The surface that this binder covers is built from three neighbouring pieces of the target: an exposed strand, a loop leading into it, and a helix alongside. The target is a tyrosine specific protein phosphatases domain-containing protein from Micrococcales. The binder is a minibinder of 70 residues. Everything said here about binding comes from a model's calculations, as do the structures; none of it was measured.

Target sequence: MTDTALYAPSWVDKSLLPTELVTMIAPGLYQGGTADDAWLGAATTRRDRDDTSDFDAVVTLFAWALPCSWGVEELRYGFPDAHPDLADMTRVVAAARWAHERWSAGDRVLIRCQAGLNRSGLVTVLVLMLSGRTAHDAIRLVREHRSAYALFNPDFVDWLVDRAPAALASDVVPG
Starting binder sequence: MKEVIERLLNQAAKSSEYEKFKDFEPDQVISFFDDDGKMITVLVGKTKDDEIYALIYDADNKFINAFPAE

Backbone model:
């Protein structure tokens, strides 16, 4: 019963926030934020790129993120951390499939947004569901590794539980 | 990932500019969605003559176009 609640706590406790920019969720699969100082509070020096050299493929869900390191394969689709109706969920699913395909091939895959909590959690859960996990188990896994506060956006949680299974199945080969 | 890059390079090599991109050295691969929600992939790199190019691919990873990048 420890994680019986499908939703993250409604209050912000600093101990619930991630302590690292990037966290491994499963072998070769990572979730993270971007190295801007808006969320992490770090004094940033000006630079042309984020250091993503530890990864083979990156999904970037925050439009203002700096480009990845040279040699990294990157898919970019920025959307608001808000209700799913404000995003193209077909593109969100396509981003998850892009990531899952590369992770399944042995790539080290990073899924990042601004804070590394909601948008990156949404896509990471979709990748885990593409590997056979239920929405509930995938959400639990993300929160266990990244932060108990990950996926605190309840509209994303609702969409993952109620809509994602059908959205993922509709692209499965019939044969 | 290596296999995908090889496919992208092979597609560019089939274009009428085959000789220019034959030994293309990729440096960055960026994908995004066009206005219709179809994926576009850009392969940035150098030709054998050290010219920086952006090679553009459609959602089926078929080569569309190339143009110089600064």
């Amino acid at each position: 019963m420890t994680d019986t609640a499908l939703y993250a706590p409604s209050w912000v406790d600093k101990s619930l926030l991630p302590t690292e920019l990037v966290t491994m969720i499963a072998p070769g699969l990572y979730q993270g934020g971007t190295a801007d100082d808006a969320w992490l509070g770090a004094a940033t020096t000006r630079r042309d790129r984020d250091d993503t050299s530890d990864f083979d493929a990156v999904v970037t869900l925050f439009a203002w993120a700096l480009p990845c390191s040279w040699g990294v394969e990157e898919l970019r689709y920025g959307f608001p951390d808000a209700h799913p109706d404000l995003a193209d969920m077909t593109r969100v699913v396509a981003a998850a499939r892009w990531a899952h395909e590369r992770w399944s091939a042995g790539d080290r895959v990073l899924i990042r947004c601004q804070a590394g909590l909601n948008r990156s959690g949404l896509v990471t859960v979709l990748v885990l569901m593409l590997s056979g996990r239920t929405a509930h188990d995938a959400i639990r896994l993300v929160r266990e590794h990244r932060s108990a506060y990950a996926l605190f956006n309840p509209d994303f949680v609702d969409w993952l539980v109620d809509r994602a299974p059908a959205a993922l199945a509709s692209d499965v080969v019939p044969g | 990932m290596k296999e995908v890059i090889e496919r992208l390079l092979n597609q560019a090599a089939k274009s009428s500019e085959y000789e220019k991109f034959k030994d293309f050295e990729p440096d960055q691969v960026i994908s995004f969605f066009d206005d219709d929600g179809k994926m576009i992939t850009v392969l940035v790199g150098k030709t054998k003559d050290d010219e920086i190019y952006a090679l553009i691919y459609d959602a089926d990873n078929k080569f569309i176009n190339a143009f110089p990048a600064e």

In the starting design, the binder laid its strand 1 along the target strand running from Glu73 to Tyr77. The binder's Val29 and Ser31 held that strand by backbone-to-backbone hydrogen bonds, Val29 to Glu74 and Ser31 to both Glu74 and Arg76. Phe33 sat among the target's Leu75, Tyr77, Arg91 and Ala94, while Met39, on strand 2, rested against Leu75 and Trp98. At the other end of strand 1, Asp27 touched Trp70 in the target's loop. The backbone of Asp34 bonded to Arg91. This was the first working design, and each design below is compared with the working design of its moment.

## Design 1: F33T

This swap replaced the binder's Phe33, on strand 1, with threonine. Note on F33T: predicted binding went down, by a large margin. Phe33 had filled the space between the target's Leu75, Tyr77, Arg91 and Ala94. With threonine there, the model could not place the binder with confidence, so no new contacts can be described. Threonine is smaller and more polar than phenylalanine, and probably covered too little of this largely nonpolar patch. The working design was unchanged.

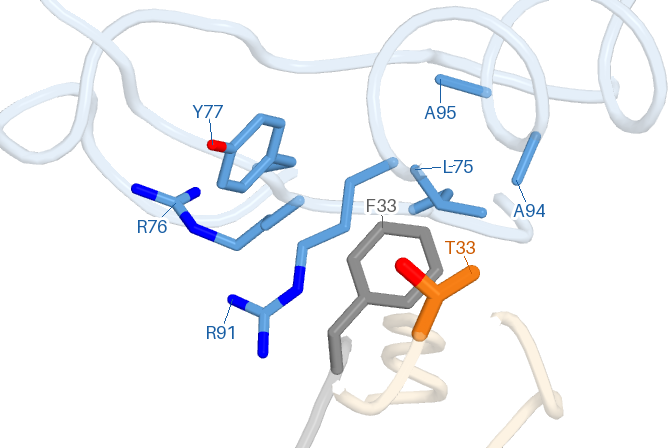
F33T on the binder, with the target's Leu75, Tyr77, Arg91 and Ala94 among the residues drawn; the old side chain is gray, the new one orange and the target's residues blue. The close-ups each come from a single predicted structure, whose polar contacts are dashed; the discussion ignores those that don't recur across predictions.

## Design 2: D27N + M39W

Two swaps came together: Asp27 to asparagine at the start of strand 1, and Met39 to tryptophan on strand 2. Under D27N + M39W, the computed affinity of the binder moved far downward. Asp27 had touched the target's Trp70, and Met39 had lain against Leu75 and Trp98. Neither contact survived in a pose the model trusted. Tryptophan is much bulkier than methionine and may not have fitted, but the pair cannot be separated. The working design stood.

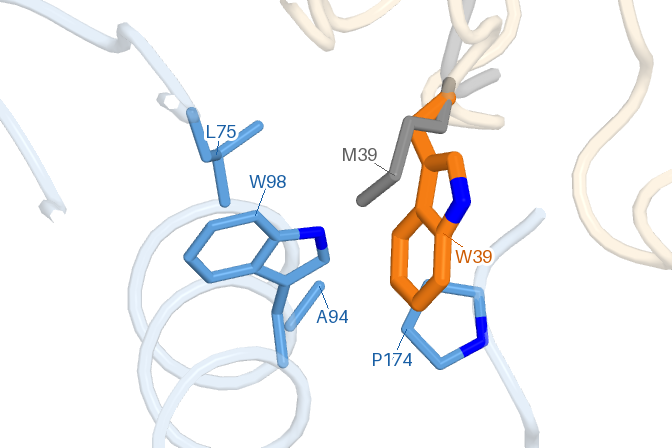
M39W on the binder, near the target's Leu75, Ala94 and Trp98.

## Design 3: Q28F + F33E

Here Gln28 became phenylalanine and Phe33 became glutamate, both on strand 1. For the Q28F + F33E variant, the predicted strength of binding shrank greatly. Gln28 had made only light contact with the target's Arg49, Pro67, Cys68 and Glu74, whereas Phe33 had been a major contact. The model again gave no reliable placement. A charged glutamate is a poor substitute for an aromatic ring beside Leu75, Tyr77 and Ala94, even with Arg91 nearby, though Q28F may have contributed. The earlier binder was kept.

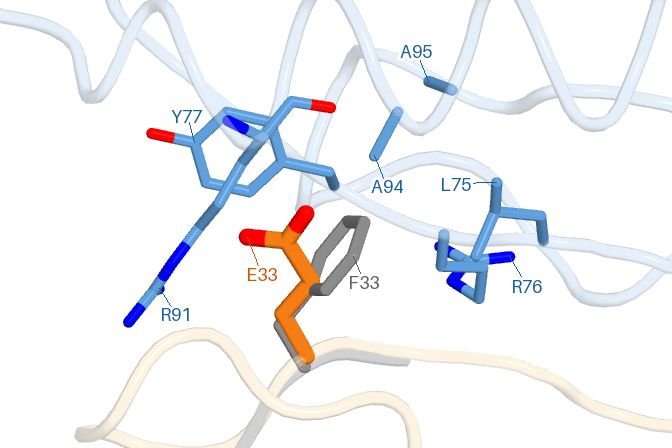
F33E laid onto the earlier design's pose, with the target's Leu75, Tyr77, Arg91 and Ala94 among the residues drawn.

## Design 4: F33E + M39D

This design put acids at two neighbouring contact points, glutamate for Phe33 and aspartate for Met39. Note on F33E + M39D: modelled binding went down, again by a large margin. Both original side chains had touched the target's Leu75, with Phe33 also reaching Tyr77, Arg91 and Ala94, and Met39 reaching Trp98. No dependable pose remained. Two negative charges probably suited this mostly nonpolar patch badly, but the design does not show how much each one cost. The working design stayed as it was.

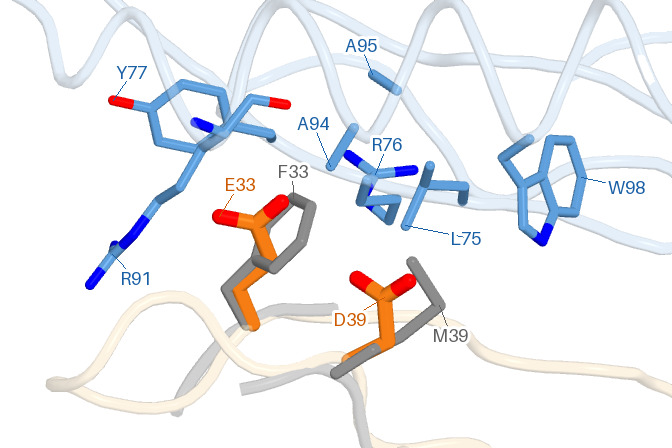
F33E and M39D laid onto the earlier design's pose, near the target's Leu75, Tyr77, Arg91 and Trp98.

## Design 5: I5V + A12L + D27L

Three swaps were made: Ile5 to valine and Ala12 to leucine in helix 1, and Asp27 to leucine on strand 1. Under I5V + A12L + D27L, the predicted affinity moved upward. Positions 5 and 12 had no steady contact with the target before or after. Leu27 kept the contact with Trp70 and added a backbone-to-backbone hydrogen bond with Gly71. Elsewhere, the binder's Met1 came to rest on Gly71, and Gln28 gained a hydrogen bond to Arg49. Nonpolar leucine plausibly suits Trp70 better than charged aspartate did, but the three swaps share the credit. This became the working design.

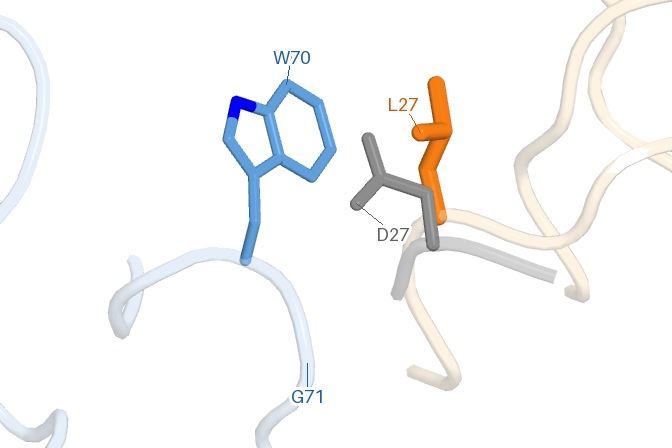
D27L on the binder, facing the target's Trp70 and Gly71.

## Design 6: E3R

A single swap turned Glu3, near the start of helix 1, into arginine. For the E3R variant, the predicted strength of binding grew. Glu3 had made no steady contact with the target, while Arg3 formed a salt bridge with Asp107. The likely reason is charge: a positive side chain attracts the target's aspartate, where a negative one would repel it. With only one residue changed, the gain belongs to this swap. The working design now carried Arg3.

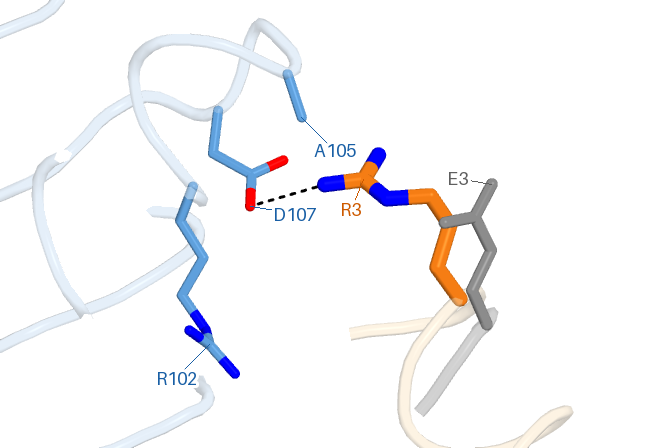
E3R on the binder, near the target's Arg102, Ala105 and Asp107.

## Design 7: V4I + A54F

Val4, in helix 1, became isoleucine, and Ala54, on strand 3, became phenylalanine. Note on V4I + A54F: predicted binding went up. Val4 had touched the target's Glu73, and Ile4 did the same. Position 54 had no steady contact with the target in either form. The listed contacts therefore do not explain the gain, nor do they show which swap mattered. Both were carried forward.

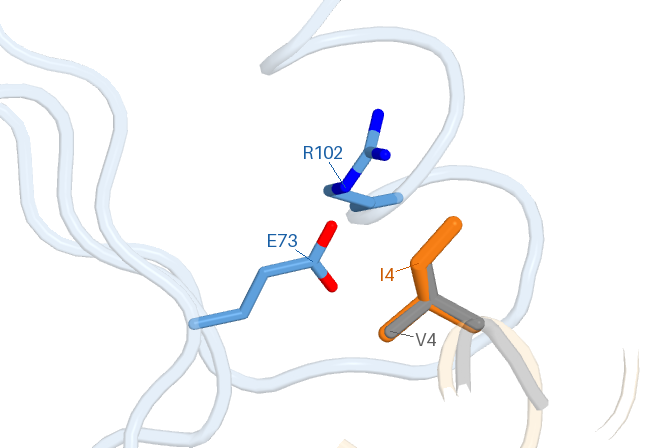
V4I on the binder, near the target's Glu73 and Arg102.

## Design 8: D34N

Asp34, near the end of strand 1, became asparagine, a side chain of similar size without the charge. Under D34N, the computed affinity did not noticeably move. Residue 34 held Arg91 through its backbone, and that hydrogen bond was present both before and after. Since the side chain was not making the bond, losing its charge probably mattered little. Asp34 was kept.

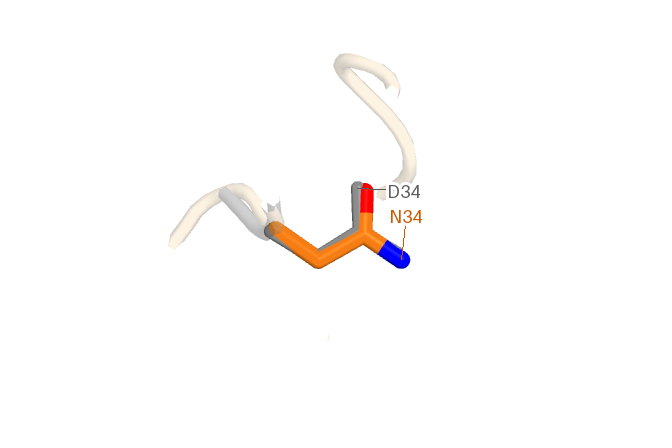
D34N on the binder, where no target residue is close enough to be drawn.

## Design 9: S15T + F24L

Both swaps lay in binder loops: Ser15 to threonine and Phe24 to leucine. For the S15T + F24L variant, the predicted strength of binding grew. Neither position had a steady contact with the target, before or after. The contacts offer no reason for the improvement, and the two swaps were not tested apart. The working design took on both.

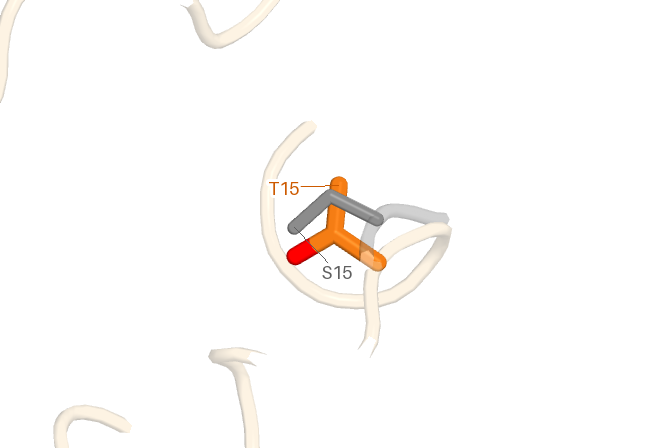
S15T on the binder, where no target residue is close enough to be drawn.

## Design 10: D34E + G37D + A59P

This design combined Asp34 to glutamate on strand 1, Gly37 to aspartate on strand 2, and Ala59 to proline in a loop. Note on D34E + G37D + A59P: modelled binding went down. Residue 34 kept its backbone hydrogen bond to Arg91, and Asp37 added a salt bridge with that same arginine. Against this, Asp35 lost its own backbone bond to Arg91, and Pro59 lost the contact Ala59 had made with Gly175. Asp37 also sat close to the target's Asp88, and repulsion between the like charges may have offset the new salt bridge. The three effects cannot be separated, and the working design did not change.

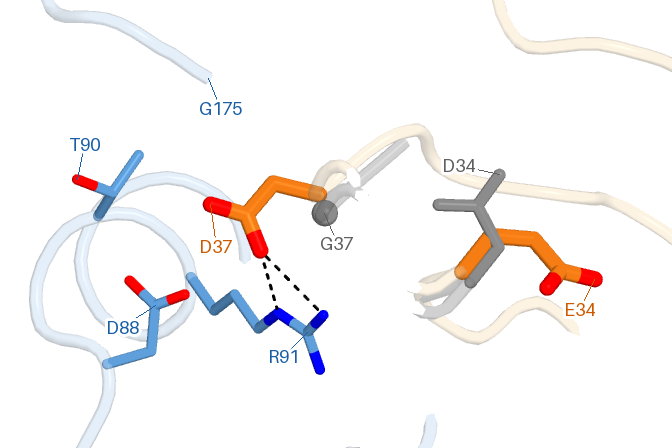
D34E and G37D on the binder, near the target's Asp88, Thr90, Arg91 and Gly175.

## Design 11: R3Y + F32V

Arg3 became tyrosine in helix 1, and Phe32 became valine on strand 1. Under R3Y + F32V, the predicted affinity moved far downward. Tyr3 had no steady contact with the target, so the salt bridge to Asp107 was gone. Val32 kept the same light touch on Leu75 and Arg76 that Phe32 had made. Tyrosine has no positive charge to offer Asp107, which probably accounts for part of the loss, though F32V cannot be cleared of blame. Arg3 and Phe32 stayed.

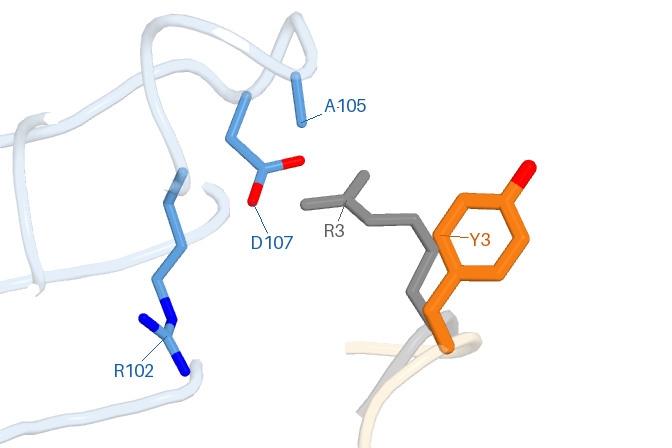
R3Y on the binder, near the target's Arg102, Ala105 and Asp107.

## Design 12: S31D + F32N + F33P

Three consecutive residues of strand 1 changed: Ser31 to aspartate, Phe32 to asparagine and Phe33 to proline. For the S31D + F32N + F33P variant, the predicted strength of binding shrank greatly. Ser31 had paired with the target strand at Glu74 and Arg76, and Phe33 had covered Leu75, Tyr77, Arg91 and Ala94. The model found no placement it could trust. Proline lacks a backbone N-H and tends to disrupt strands, a likely contributor here, but the three swaps remain entangled. The working design was retained.

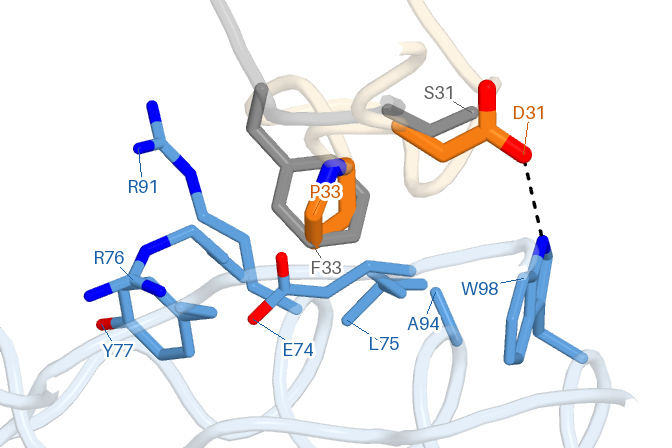
S31D and F33P on the binder, with the target's Glu74, Leu75, Arg76 and Tyr77 among the residues drawn.

## Design 13: M1L + S31H

Met1, at the binder's start, became leucine, and Ser31, on strand 1, became histidine. Note on M1L + S31H: predicted binding went down. Yet contacts were added. Leu1 kept Gly71 and also touched Glu73. His31 kept the backbone bonds with Glu74 and Arg76, gained a hydrogen bond to Glu73, and reached Trp98 as well as Leu75. The contacts do not explain the loss, a useful reminder that more contacts need not mean better predicted binding. Met1 and Ser31 remained.

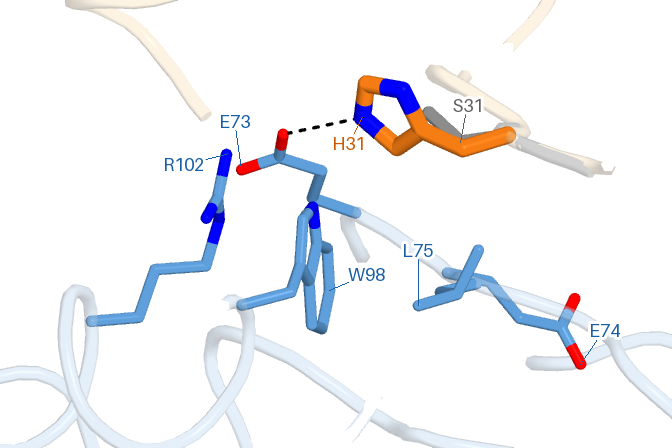
S31H on the binder, near the target's Glu73, Glu74, Leu75 and Trp98.

## Design 14: L27E + D34N

On strand 1, Leu27 became glutamate and Asp34 became asparagine. Under L27E + D34N, the computed affinity moved downward. Glu27 still touched Trp70 and kept the backbone bond with Gly71, and residue 34 kept its backbone bond to Arg91. Asp35, however, lost its own bond to Arg91. D34N alone had made little difference in an earlier working design, so suspicion falls on L27E: a charged side chain is probably less at ease against Trp70 than leucine. Leu27 was kept.

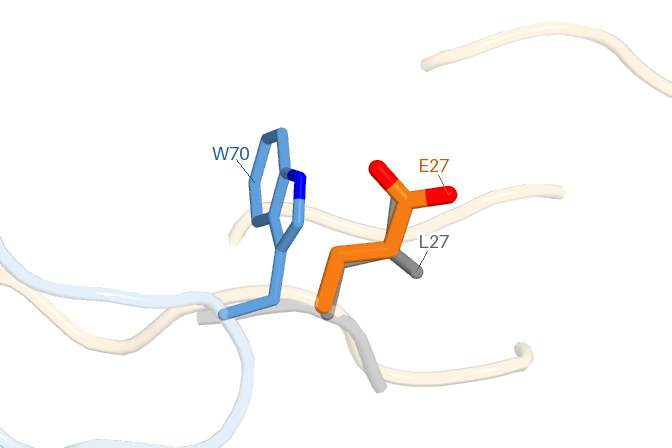
L27E on the binder, facing the target's Trp70.

## Design 15: I30V

Ile30, on strand 1, became valine, a slightly smaller side chain of the same nonpolar kind. For the I30V variant, the predicted strength of binding persisted, with no clear change. Both residues made the same light contact with the target's Glu74 and Arg76. So small a change at a lightly used position plausibly had little to disturb. Ile30 stayed in the working design.

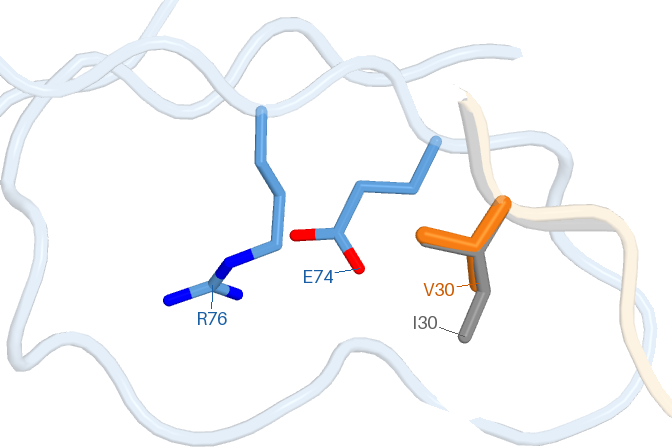
I30V on the binder, near the target's Glu74 and Arg76.

## Design 16: R3A + Q28A + E70D

Arg3 and Gln28 both became alanine, and Glu70, in a loop near the binder's end, became aspartate. Note on R3A + Q28A + E70D: modelled binding went down. Ala3 lost the salt bridge with Asp107. Ala28 lost the hydrogen bond to Arg49 but still touched Trp70. Position 70 had no steady target contact in either form. Alanine can supply neither the charge nor the polar group that was removed, which likely explains the drop, though not how it divides. The working design was left in place.

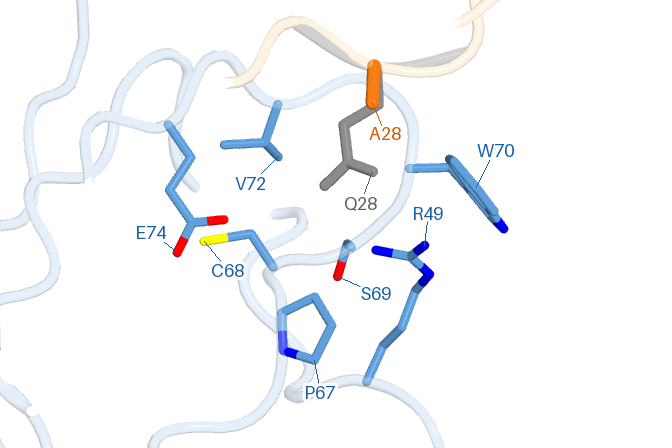
Q28A on the binder, with the target's Arg49, Trp70 and Glu74 among the residues drawn.

## The best design

The best predicted binder was the working design set by S15T + F24L. It carried eight swaps from the start: E3R, V4I, I5V, A12L, S15T, F24L, D27L and A54F. Its predicted binding was far better than that of the starting design, and the model was confident of its interface.

Final binder sequence: MKRIVERLLNQLAKTSEYEKFKDLEPLQVISFFDDDGKMITVLVGKTKDDEIYFLIYDADNKFINAFPAE

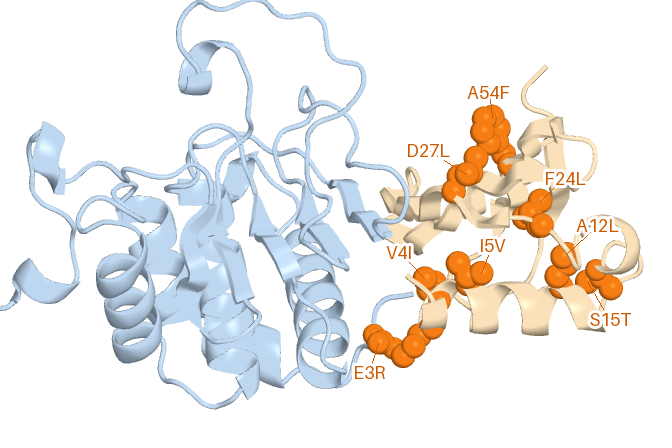
The whole final complex, with the target in pale blue, the binder in pale orange, and the side chains that differ from the start as orange spheres.

## What this target wants from a binder

The predictions favor a binder strand laid along the target's Glu73 to Tyr77, with Val29 and Ser31 making the backbone bonds. Ser31 is best left alone, since both designs that changed it were predicted to be worse, though always alongside other swaps.

Position 33 calls for a large aromatic side chain against Leu75, Tyr77, Arg91 and Ala94. Threonine alone was predicted to be very costly there, and the designs with glutamate or proline fared no better. Position 39 appears to want a medium-sized nonpolar residue such as methionine; tryptophan and aspartate both appeared in much weaker designs, but never alone.

Position 3 wants a positive charge facing Asp107. This is the clearest gain, because E3R was tested by itself, and both designs that removed Arg3 were predicted to be worse. Position 27 seems to favor leucine against Trp70 over an acid, while Gln28 is worth keeping for its bond to Arg49; the evidence for both comes from combined swaps.

Positions 30 and 34 are tolerant of close relatives: valine at 30 and asparagine at 34 changed little on their own. At 34 the backbone does the work on Arg91. A new acid near Asp88 is best avoided, even when it can also reach Arg91. Finally, some predicted gains came with swaps that touched nothing on the target, so contacts guide the choice of residue but do not settle it.